Target, a bacterial DUF4440 domain-containing protein: MPATSPAEMHLRFAEAFNRGDRESLLALYEPEATYVAGPEQLATGTAQLSAAFQQLLALKGHLALDTRFVSQCGDLALLIGDWSLTGAGSDGKAMVLHGNSVQVARRQADGSWRFVIDIPSGERILR
Starting binder, a nanobody: EVQLVESGGGLVQAGGSLRLSCVASGISSVILLMAWYRQPPGNERDWVATILLGGTNYADSVKGRFTVSRDNAKNTLYLQMNSLEPEDTATYYCWDFQNKIWGQGTLVTVSS

Predicted starting complex, target first:
Amino acid sequence: MPATSPAEMHLRFAEAFNRGDRESLLALYEPEATYVAGPEQLATGTAQLSAAFQQLLALKGHLALDTRFVSQCGDLALLIGDWSLTGAGSDGKAMVLHGNSVQVARRQADGSWRFVIDIPSGERILR
Amino acid sequence: EVQLVESGGGLVQAGGSLRLSCVASGISSVILLMAWYRQPPGNERDWVATILLGGTNYADSVKGRFTVSRDNAKNTLYLQMNSLEPEDTATYYCWDFQNKIWGQGTLVTVSS
């Protein structure tokens, strides 16, 4: 289901993630989008993004994702979110991971929005 | 076949520092989610730190003292341990969440 505004993007992402729907996750990204897993760790394009999401979905965790900031300028928007991922660790005990995402989204010709840059732990890039 | 090998453990005095390494082999794609665990003598394995998508999460007992990082060119996960305390004495293991494998472990002994 496409996002029709920048504000919907995190909701659509969390919905798709929590149902394990890799195709819907990929649909939130432009085909040439960049996913920044670390300073020198990029996944670019649909195949690499699909492989990255496969790893994340294999955790079978529950994602909570709250939008903290959205700023739109024309067809571009900057999003900052807070996420937490709850799942079972290697010892079977509950494990909760947290992070802050920084993303750039772009309006498509049909009015939907897709990510072009996704930095899931973007706060760690800033000093 | 994915394999994890830890190294860098040893004997260190309280207040000292060590850097542990975990080298992953048999992996053709970027590893997004790995963790460090530790097993104190006679106890269960405890979670220490996780690296996920370049971000990090730490157990409260190690926050501010330990830093996890990754060198993707070398498929290596690091744990920098500073301000070591005797309570940090343990065998340290790395864990790969995708393949569900442990390394063999590296022993860290912190003397008072």

Every structure and every effect on binding described here was computed, not measured. Residues are numbered sequentially along each chain, so the nanobody numbers follow no antibody scheme.

The site on the target is mostly nonpolar, with polar edges. Helical residues A51, A52, L56, A58 and L59 lie beside strand residues Y35, A37, W83, L85, M95, V96 and L97. Q41, Q54, Q55, H98 and R124 offer hydrogen-bonding groups, and the loops add G89, S90, K93, P120 and S121. In the starting model, the binder's CDR1 residues V30, L32 and L33 met Q41, A52, Q55, L56 and L59. In CDR2, T50, L52, L53 and N57 covered L97, W83, Y35, L56 and P120, while in CDR3, F97 lay against L59 and M95 and Q98 against Q55. The binder's E44 formed a salt bridge with the target's K93.

The first variant, L53->F + G54->K, was predicted to be harmless, leaving binding about where it was. Both positions are in CDR2. L53 had touched the target's Y35, L56 and P120, and F53 kept these and added A37. G54 had shared a backbone hydrogen bond with A37, whereas K54 rested on P39. Hydrogen bonds from G55 to S121 and from N57 to H98 disappeared. The wider nonpolar contact of F53 may have offset those losses, though the pair was not separated. The starting design remained the working design.

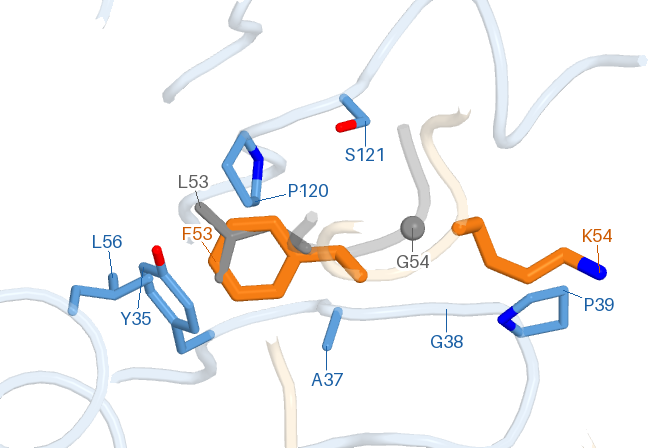
L53->F + G54->K beside target residues Y35, A37, L56, P120 and S121, with the old side chains gray, the new ones orange and the target's residues blue. In every panel, a dashed line is a polar contact in that particular model; the text follows the consensus of the predictions, so the two can differ.

Next came L52->D + N57->D + F97->V, which was inferior by the score. L52 had rested on the target's W83, N57 had touched L97 and bonded through its side chain to the backbone of H98, and F97 had covered L59 and M95. The modelling found no dependable placement for the variant, so no new contacts can be described. Two negative charges brought to a largely nonpolar surface are a likely problem, but the shortened side chain at 97 may have contributed. None of the three was kept.

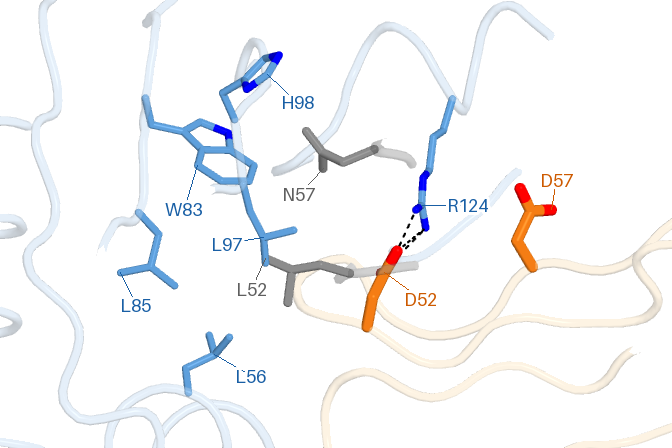
L52->D and N57->D in CDR2, near target residues W83, L97, H98 and R124.

The single substitution F97->P, in CDR3, was predicted to strengthen binding by a large margin. P97 still met the target's L59 and M95, as F97 had. Changes appeared elsewhere: the side chain of Y37 switched its hydrogen bond from the backbone of S90 to that of K93, W47 reached V96, and the backbone of L52 bonded to S121, while N57 lost its contact with L97. Because the contacts at 97 itself were unchanged, they do not explain the gain; the rearranged neighbors may. The working design now carried P97.

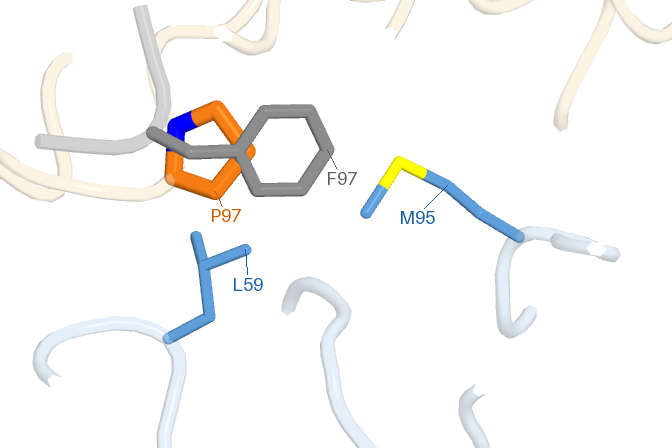
F97->P in CDR3, facing target residues L59 and M95.

In the variant N57->A, binding was predicted to diminish greatly. In the working design, N57's side chain bonded to the backbone of the target's H98. A57 could not do so and lay against L97 instead. The whole binder also shifted: Y37 lost its bond to K93, W47 left V96 and L52 left W83, while V30 gained Q41, T50 gained M95 and L52 gained L56. The lost polar contact may have mattered in this setting, but the shift makes a single cause hard to name. N57 stayed.

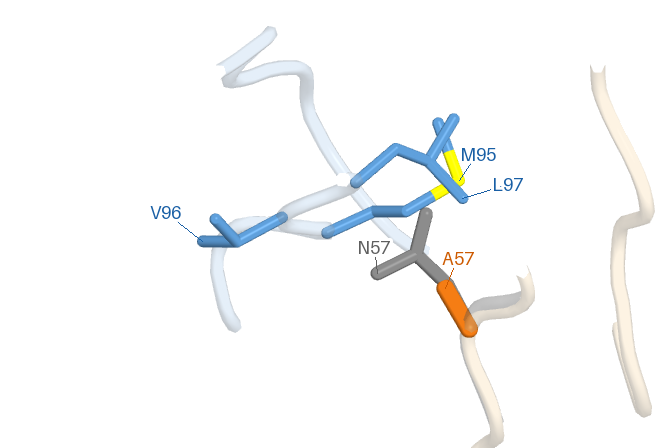
N57->A beside target residues M95, V96 and L97, with the old binder laid onto the new pose.

The variant G55->A + P97->F + Q98->D was computed to be unfavorable. G55's backbone had bonded to the target's S121; A55 touched W83 instead. F97 occupied the same L59 and M95 surface as P97. D98 kept Q55 and added a hydrogen bond to Q54. The binder shifted again, losing the bonds from Y37 to K93 and from L52 to S121, along with W47's contact with V96. It gained contacts from V30 to Q41, Y37 to S90 and T50 to M95. This mixed balance does not single out a cause, and the working design was unchanged.

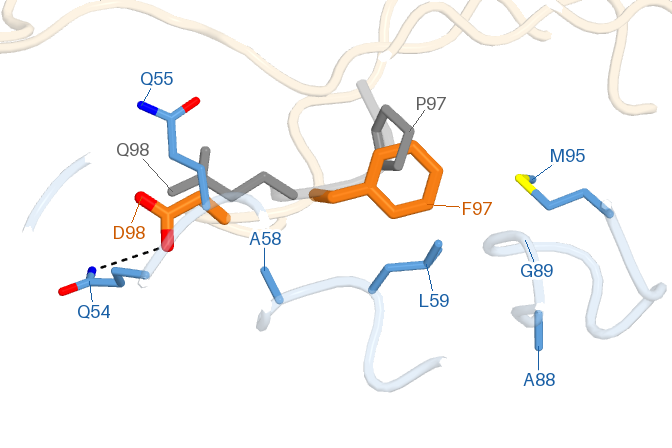
P97->F and Q98->D in CDR3, near target residues Q54, Q55, A58, L59 and M95.

With L33->F + A35->F + N57->L, the prediction was again harmful, and strongly so. L33 had lain against the target's L59 and L97, A35 against M95, and N57 had held its bond to H98. The model gave no reliable placement for the new side chains. Two bulky aromatic rings in CDR1, where a leucine and an alanine had already been in contact, may have been too large for the space. The effect of N57->L cannot be separated from theirs, and all three original residues were retained.

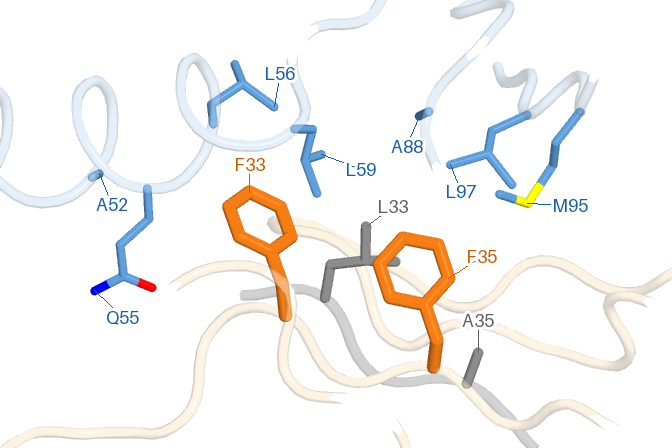
L33->F and A35->F in CDR1, near target residues L56, L59, M95 and L97.

G55->A + N57->A + P97->F was superior by the score. A55 lay against the target's W83 and L97, and A57 against L97, in place of the bonds G55 and N57 had made to S121 and H98. F97 now covered A58 and L59. T50 gained M95, L52 gained L56, and R70 bonded to the backbone of A37, although Y37, W47 and L52 lost contacts with K93, V96 and S121. Small nonpolar side chains plausibly suit the W83 and L97 surface. Since N57->A had been harmful alone, its value here seems to depend on its company. All three substitutions entered the working design.

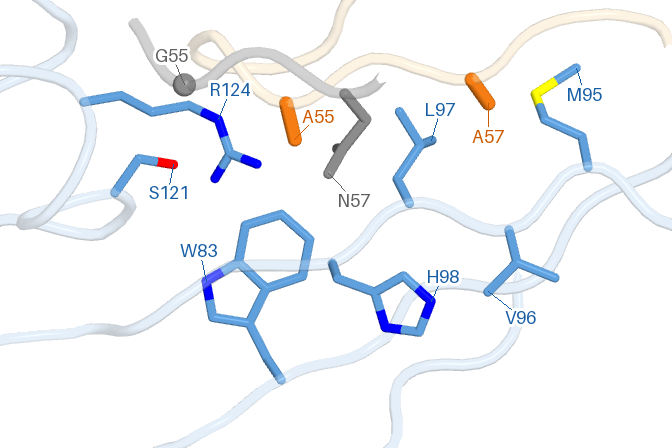
G55->A and N57->A in CDR2, near target residues W83, L97, H98 and S121.

The variant L33->A + A55->N + T56->W was predicted to weaken binding severely. A33 still met the target's L59, and its backbone bonded to Q55. N55 kept W83, lost L97 and formed a hydrogen bond with R124. W56 had only slight contact with L97 and R124, much as T56 had with V96 and L97. L53's backbone bond to S121 and R70's bond to A37 were lost. A large aromatic ring with so little to rest against may have been a poor fit, but the three changes were not tested apart. None was carried forward.

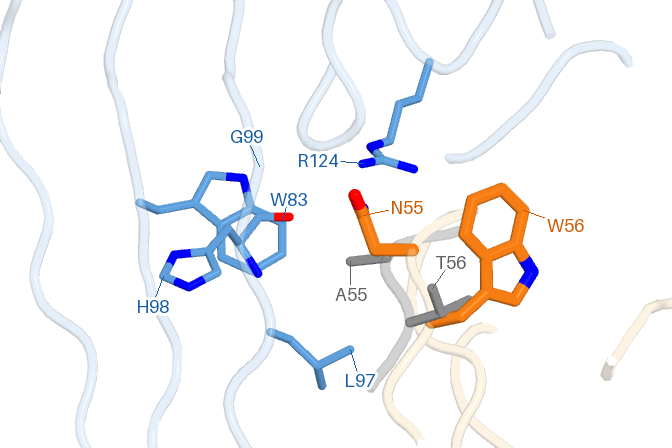
A55->N and T56->W in CDR2, near target residues W83, L97, H98 and R124.

I31->L + L53->I + F97->H was computed to be highly unfavorable. I31 had made only slight contact with the target's Q55. L53 had covered A37, L56 and P120 and bonded to S121 through its backbone, while F97 had lain against A58 and L59. No trustworthy position emerged for the replacements. Histidine is more polar than phenylalanine and may suit the A58 and L59 surface less well, though the other two changes could also have contributed. The working design stood.

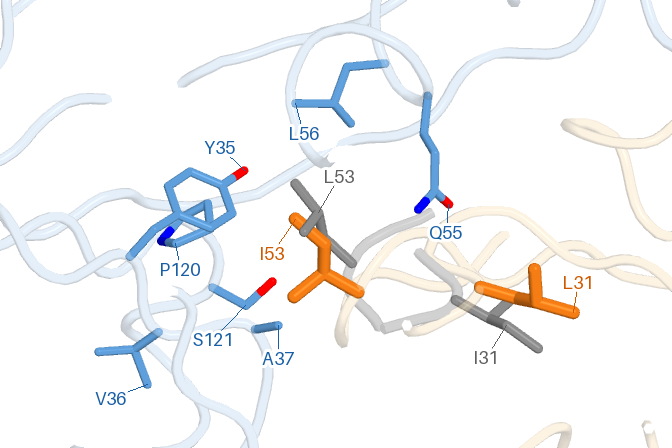
I31->L and L53->I, near target residues A37, Q55, L56, P120 and S121.

S29->I, a lone CDR1 substitution, was predicted to be very harmful. S29 had lightly met the target's A51 and Q55; I29 had no lasting contact. The neighboring V30 and L32 both lost backbone hydrogen bonds to Q55, and L32 also left A52. Y37 gained a bond to S90, G54 a backbone bond to S121, and F97 a contact with G89. The loss of polar contacts around Q55 probably outweighed these gains. S29 was kept.

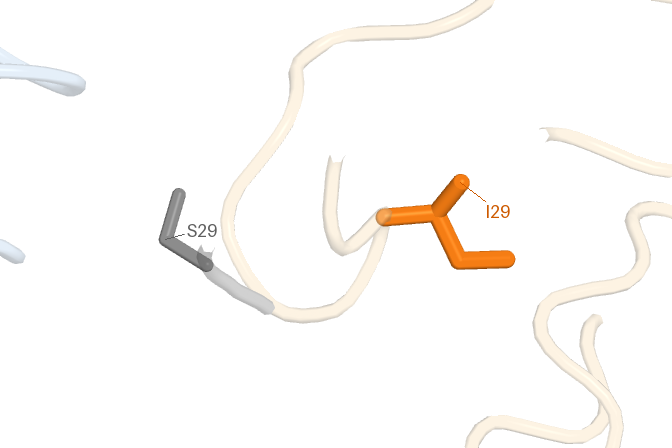
S29->I in CDR1, with the old binder laid onto the new pose and no target residue close enough to be drawn.

For L53->I + F97->M, the score was far inferior. I53 touched the target's Y35, A37 and P120 but lost L56 and the backbone bond to S121. M97 kept L59 and lost A58. Q98 gained a hydrogen bond to Q55, while R70 lost its bond to A37. Reduced nonpolar contact at L56 and A58 is a reasonable explanation, with the blame undivided between the two changes. L53 and F97 remained.

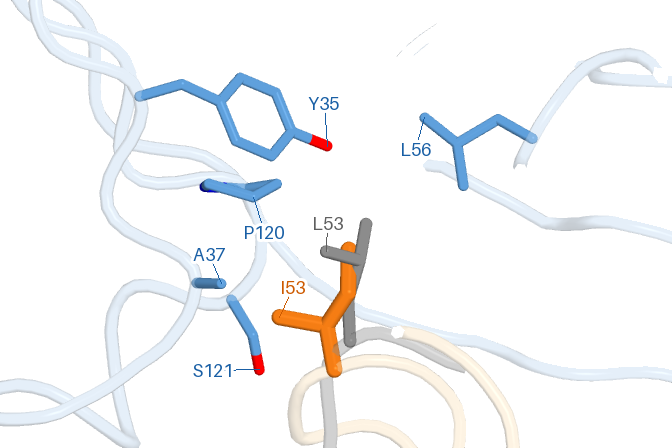
L53->I in CDR2, near target residues Y35, A37, L56, P120 and S121.

A55->P, tested alone, was predicted to diminish binding greatly. P55 kept the target's W83 and added H98 and S121, but lost L97. Nearby, L53 lost L56 and exchanged its backbone bond to S121 for one to R124, while G54 lost its own backbone bond to R124. Q98 gained a bond to Q55. Proline's rigid ring may have disturbed the surrounding loop, since the losses extended to its neighbors. A55 stayed in place.

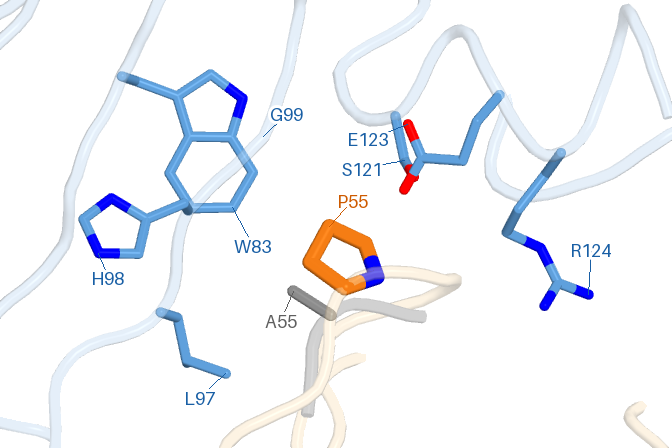
A55->P in CDR2, near target residues W83, L97, H98, S121 and R124.

M34->Q + Q98->D was predicted to boost binding. Position 34, in CDR1, had no steady contact with the target before or after, so its contribution cannot be read from the interface. At 98, Q had lain against the target's Q54 and Q55; D98 kept both and added a hydrogen bond to Q54. R70's bond to A37 was lost. A small, charged side chain may suit this polar pair of glutamines, but the gain belongs to the two substitutions together. Both joined the working design.

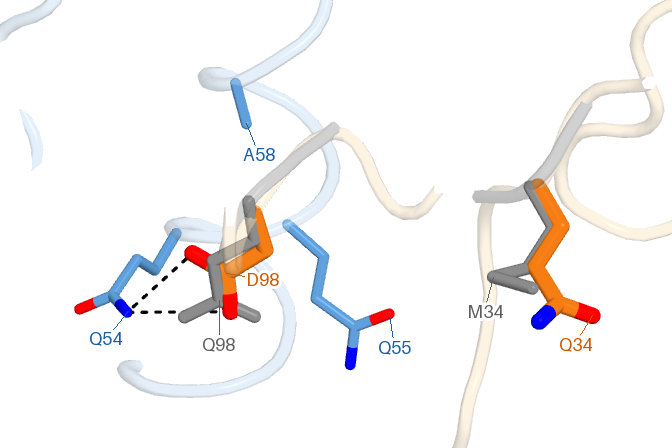
M34->Q and Q98->D, near target residues Q54, Q55 and A58.

The substitution S29->Y was predicted to be harmless, with essentially no change in binding. Y29 lay against the target's Q55, a fuller contact than S29's light touch on A51 and Q55. Meanwhile L32 gained A37 and lost L56. The added contact at the polar Q55 may simply have been balanced by that exchange. S29 was retained.

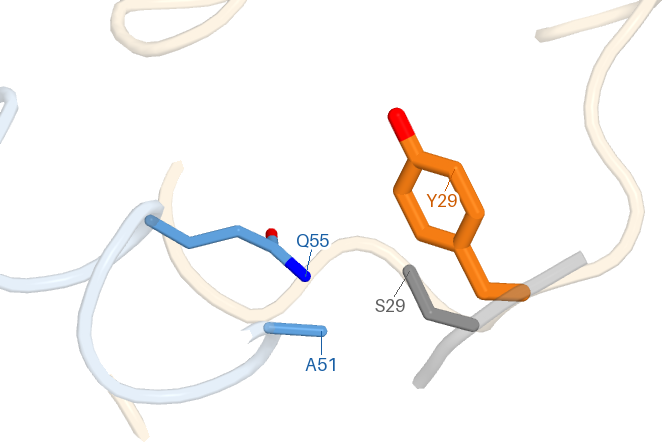
S29->Y in CDR1, near target residues A51 and Q55.

I31->M + T50->H was inferior by a wide margin in the score. I31 had only grazed the target's Q55, but T50 had lain against M95 and L97. The prediction did not settle on a position for either new side chain. Histidine's larger, more polar side chain may be poorly suited to those two nonpolar residues, although M31 cannot be excluded as a cause. Both original residues stayed.

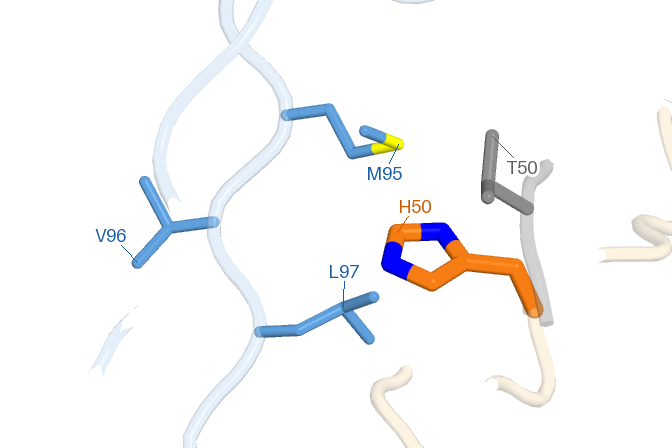
T50->H in CDR2, near target residues M95, V96 and L97.

With L53->G, binding was predicted to weaken drastically. L53 had covered the target's A37, L56 and P120 and bonded to S121 through its backbone; G53 kept only a faint contact with A37. The binder shifted, and I31 took up Y35, A52 and a backbone bond to Q55, while V30 lost Q41 and L32 lost A52 and its bond to Q55. Glycine has no side chain to fill the nonpolar area L53 had covered, which probably explains much of the loss. L53 was kept.

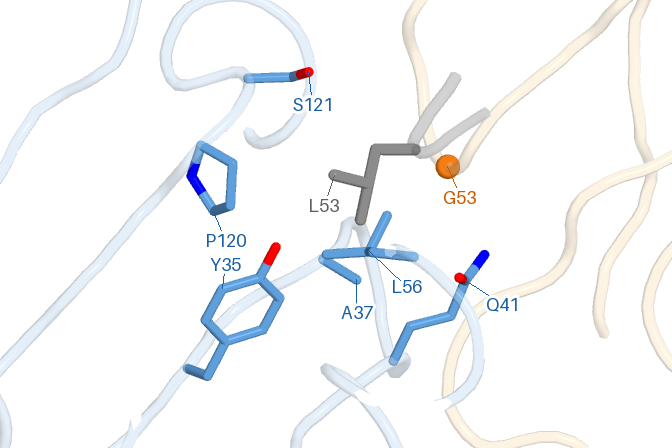
L53->G in CDR2, near target residues Y35, A37, L56, P120 and S121.

The variant A55->S + A57->D + F97->P was computed to be strongly unfavorable. S55 and D57 each gained a side-chain hydrogen bond, to the backbones of the target's H98 and V96. S55 also met L97, and D57 met M95 and V96. P97, however, only grazed A58 where F97 had covered A58 and L59. L53 lost L56, and D98 lost some of its contact with Q54. The reduced nonpolar contact at 97 may have cost more than the new bonds returned, but the changes were not separated. The working design kept A55, A57 and F97.

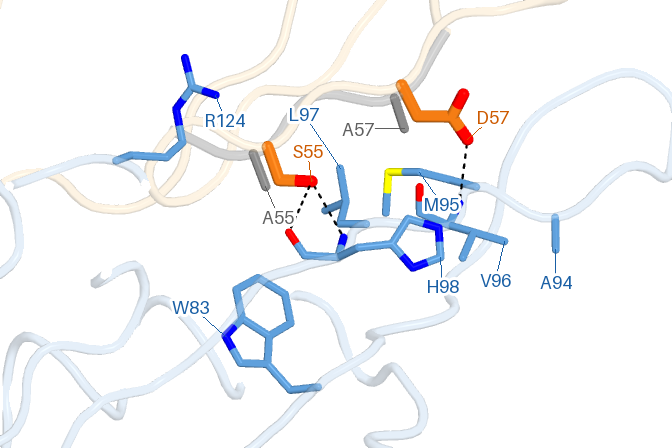
A55->S and A57->D in CDR2, near target residues W83, M95, V96, L97 and H98.

The best design overall therefore differed from the start by M34->Q + G55->A + N57->A + Q98->D, and was predicted to bind far better than it: EVQLVESGGGLVQAGGSLRLSCVASGISSVILLQAWYRQPPGNERDWVATILLGATAYADSVKGRFTVSRDNAKNTLYLQMNSLEPEDTATYYCWDFDNKIWGQGTLVTVSS

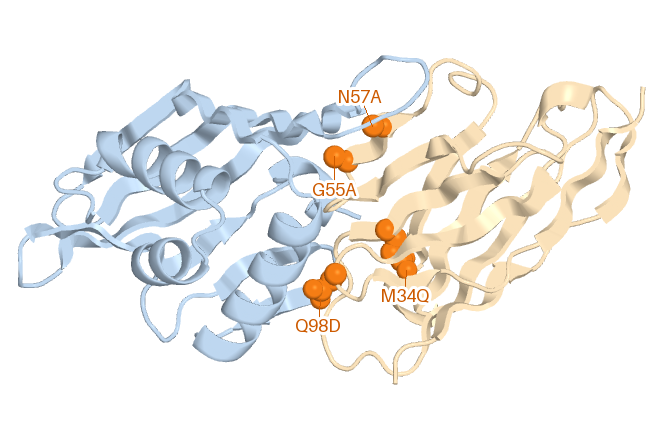
The whole final complex, with the target pale blue, the binder pale orange and the side chains that differ from the start shown as orange spheres.

The predictions favor a binder that covers this target's nonpolar surface and satisfies the polar groups at its edge. Position 53 is the clearest anchor: leucine covered A37, L56 and P120, glycine alone was very harmful, and isoleucine fared badly in both combinations that included it. Position 55 favored small alanine beside W83 and L97; proline alone was strongly unfavorable. Alanine at 57 served the final design but was harmful in an earlier setting, and aspartate there appeared only in losing combinations. At 97, phenylalanine suited the final arrangement against A58 and L59, although proline had helped earlier, so this choice depends on context. Threonine at 50 and leucine at 33 are best left alone, on evidence from combined changes only.

Near Q54 and Q55, polar groups are favored. Aspartate at 98 is promising but unproven by itself, and the backbone bonds from V30 and L32 to Q55 are worth preserving; isoleucine at 29 cost both. An acidic residue near K93 also fits, as D60 does in the final model through a salt bridge. What to avoid is charge against the nonpolar center, loss of the side chain at 53, and a rigid proline at 55.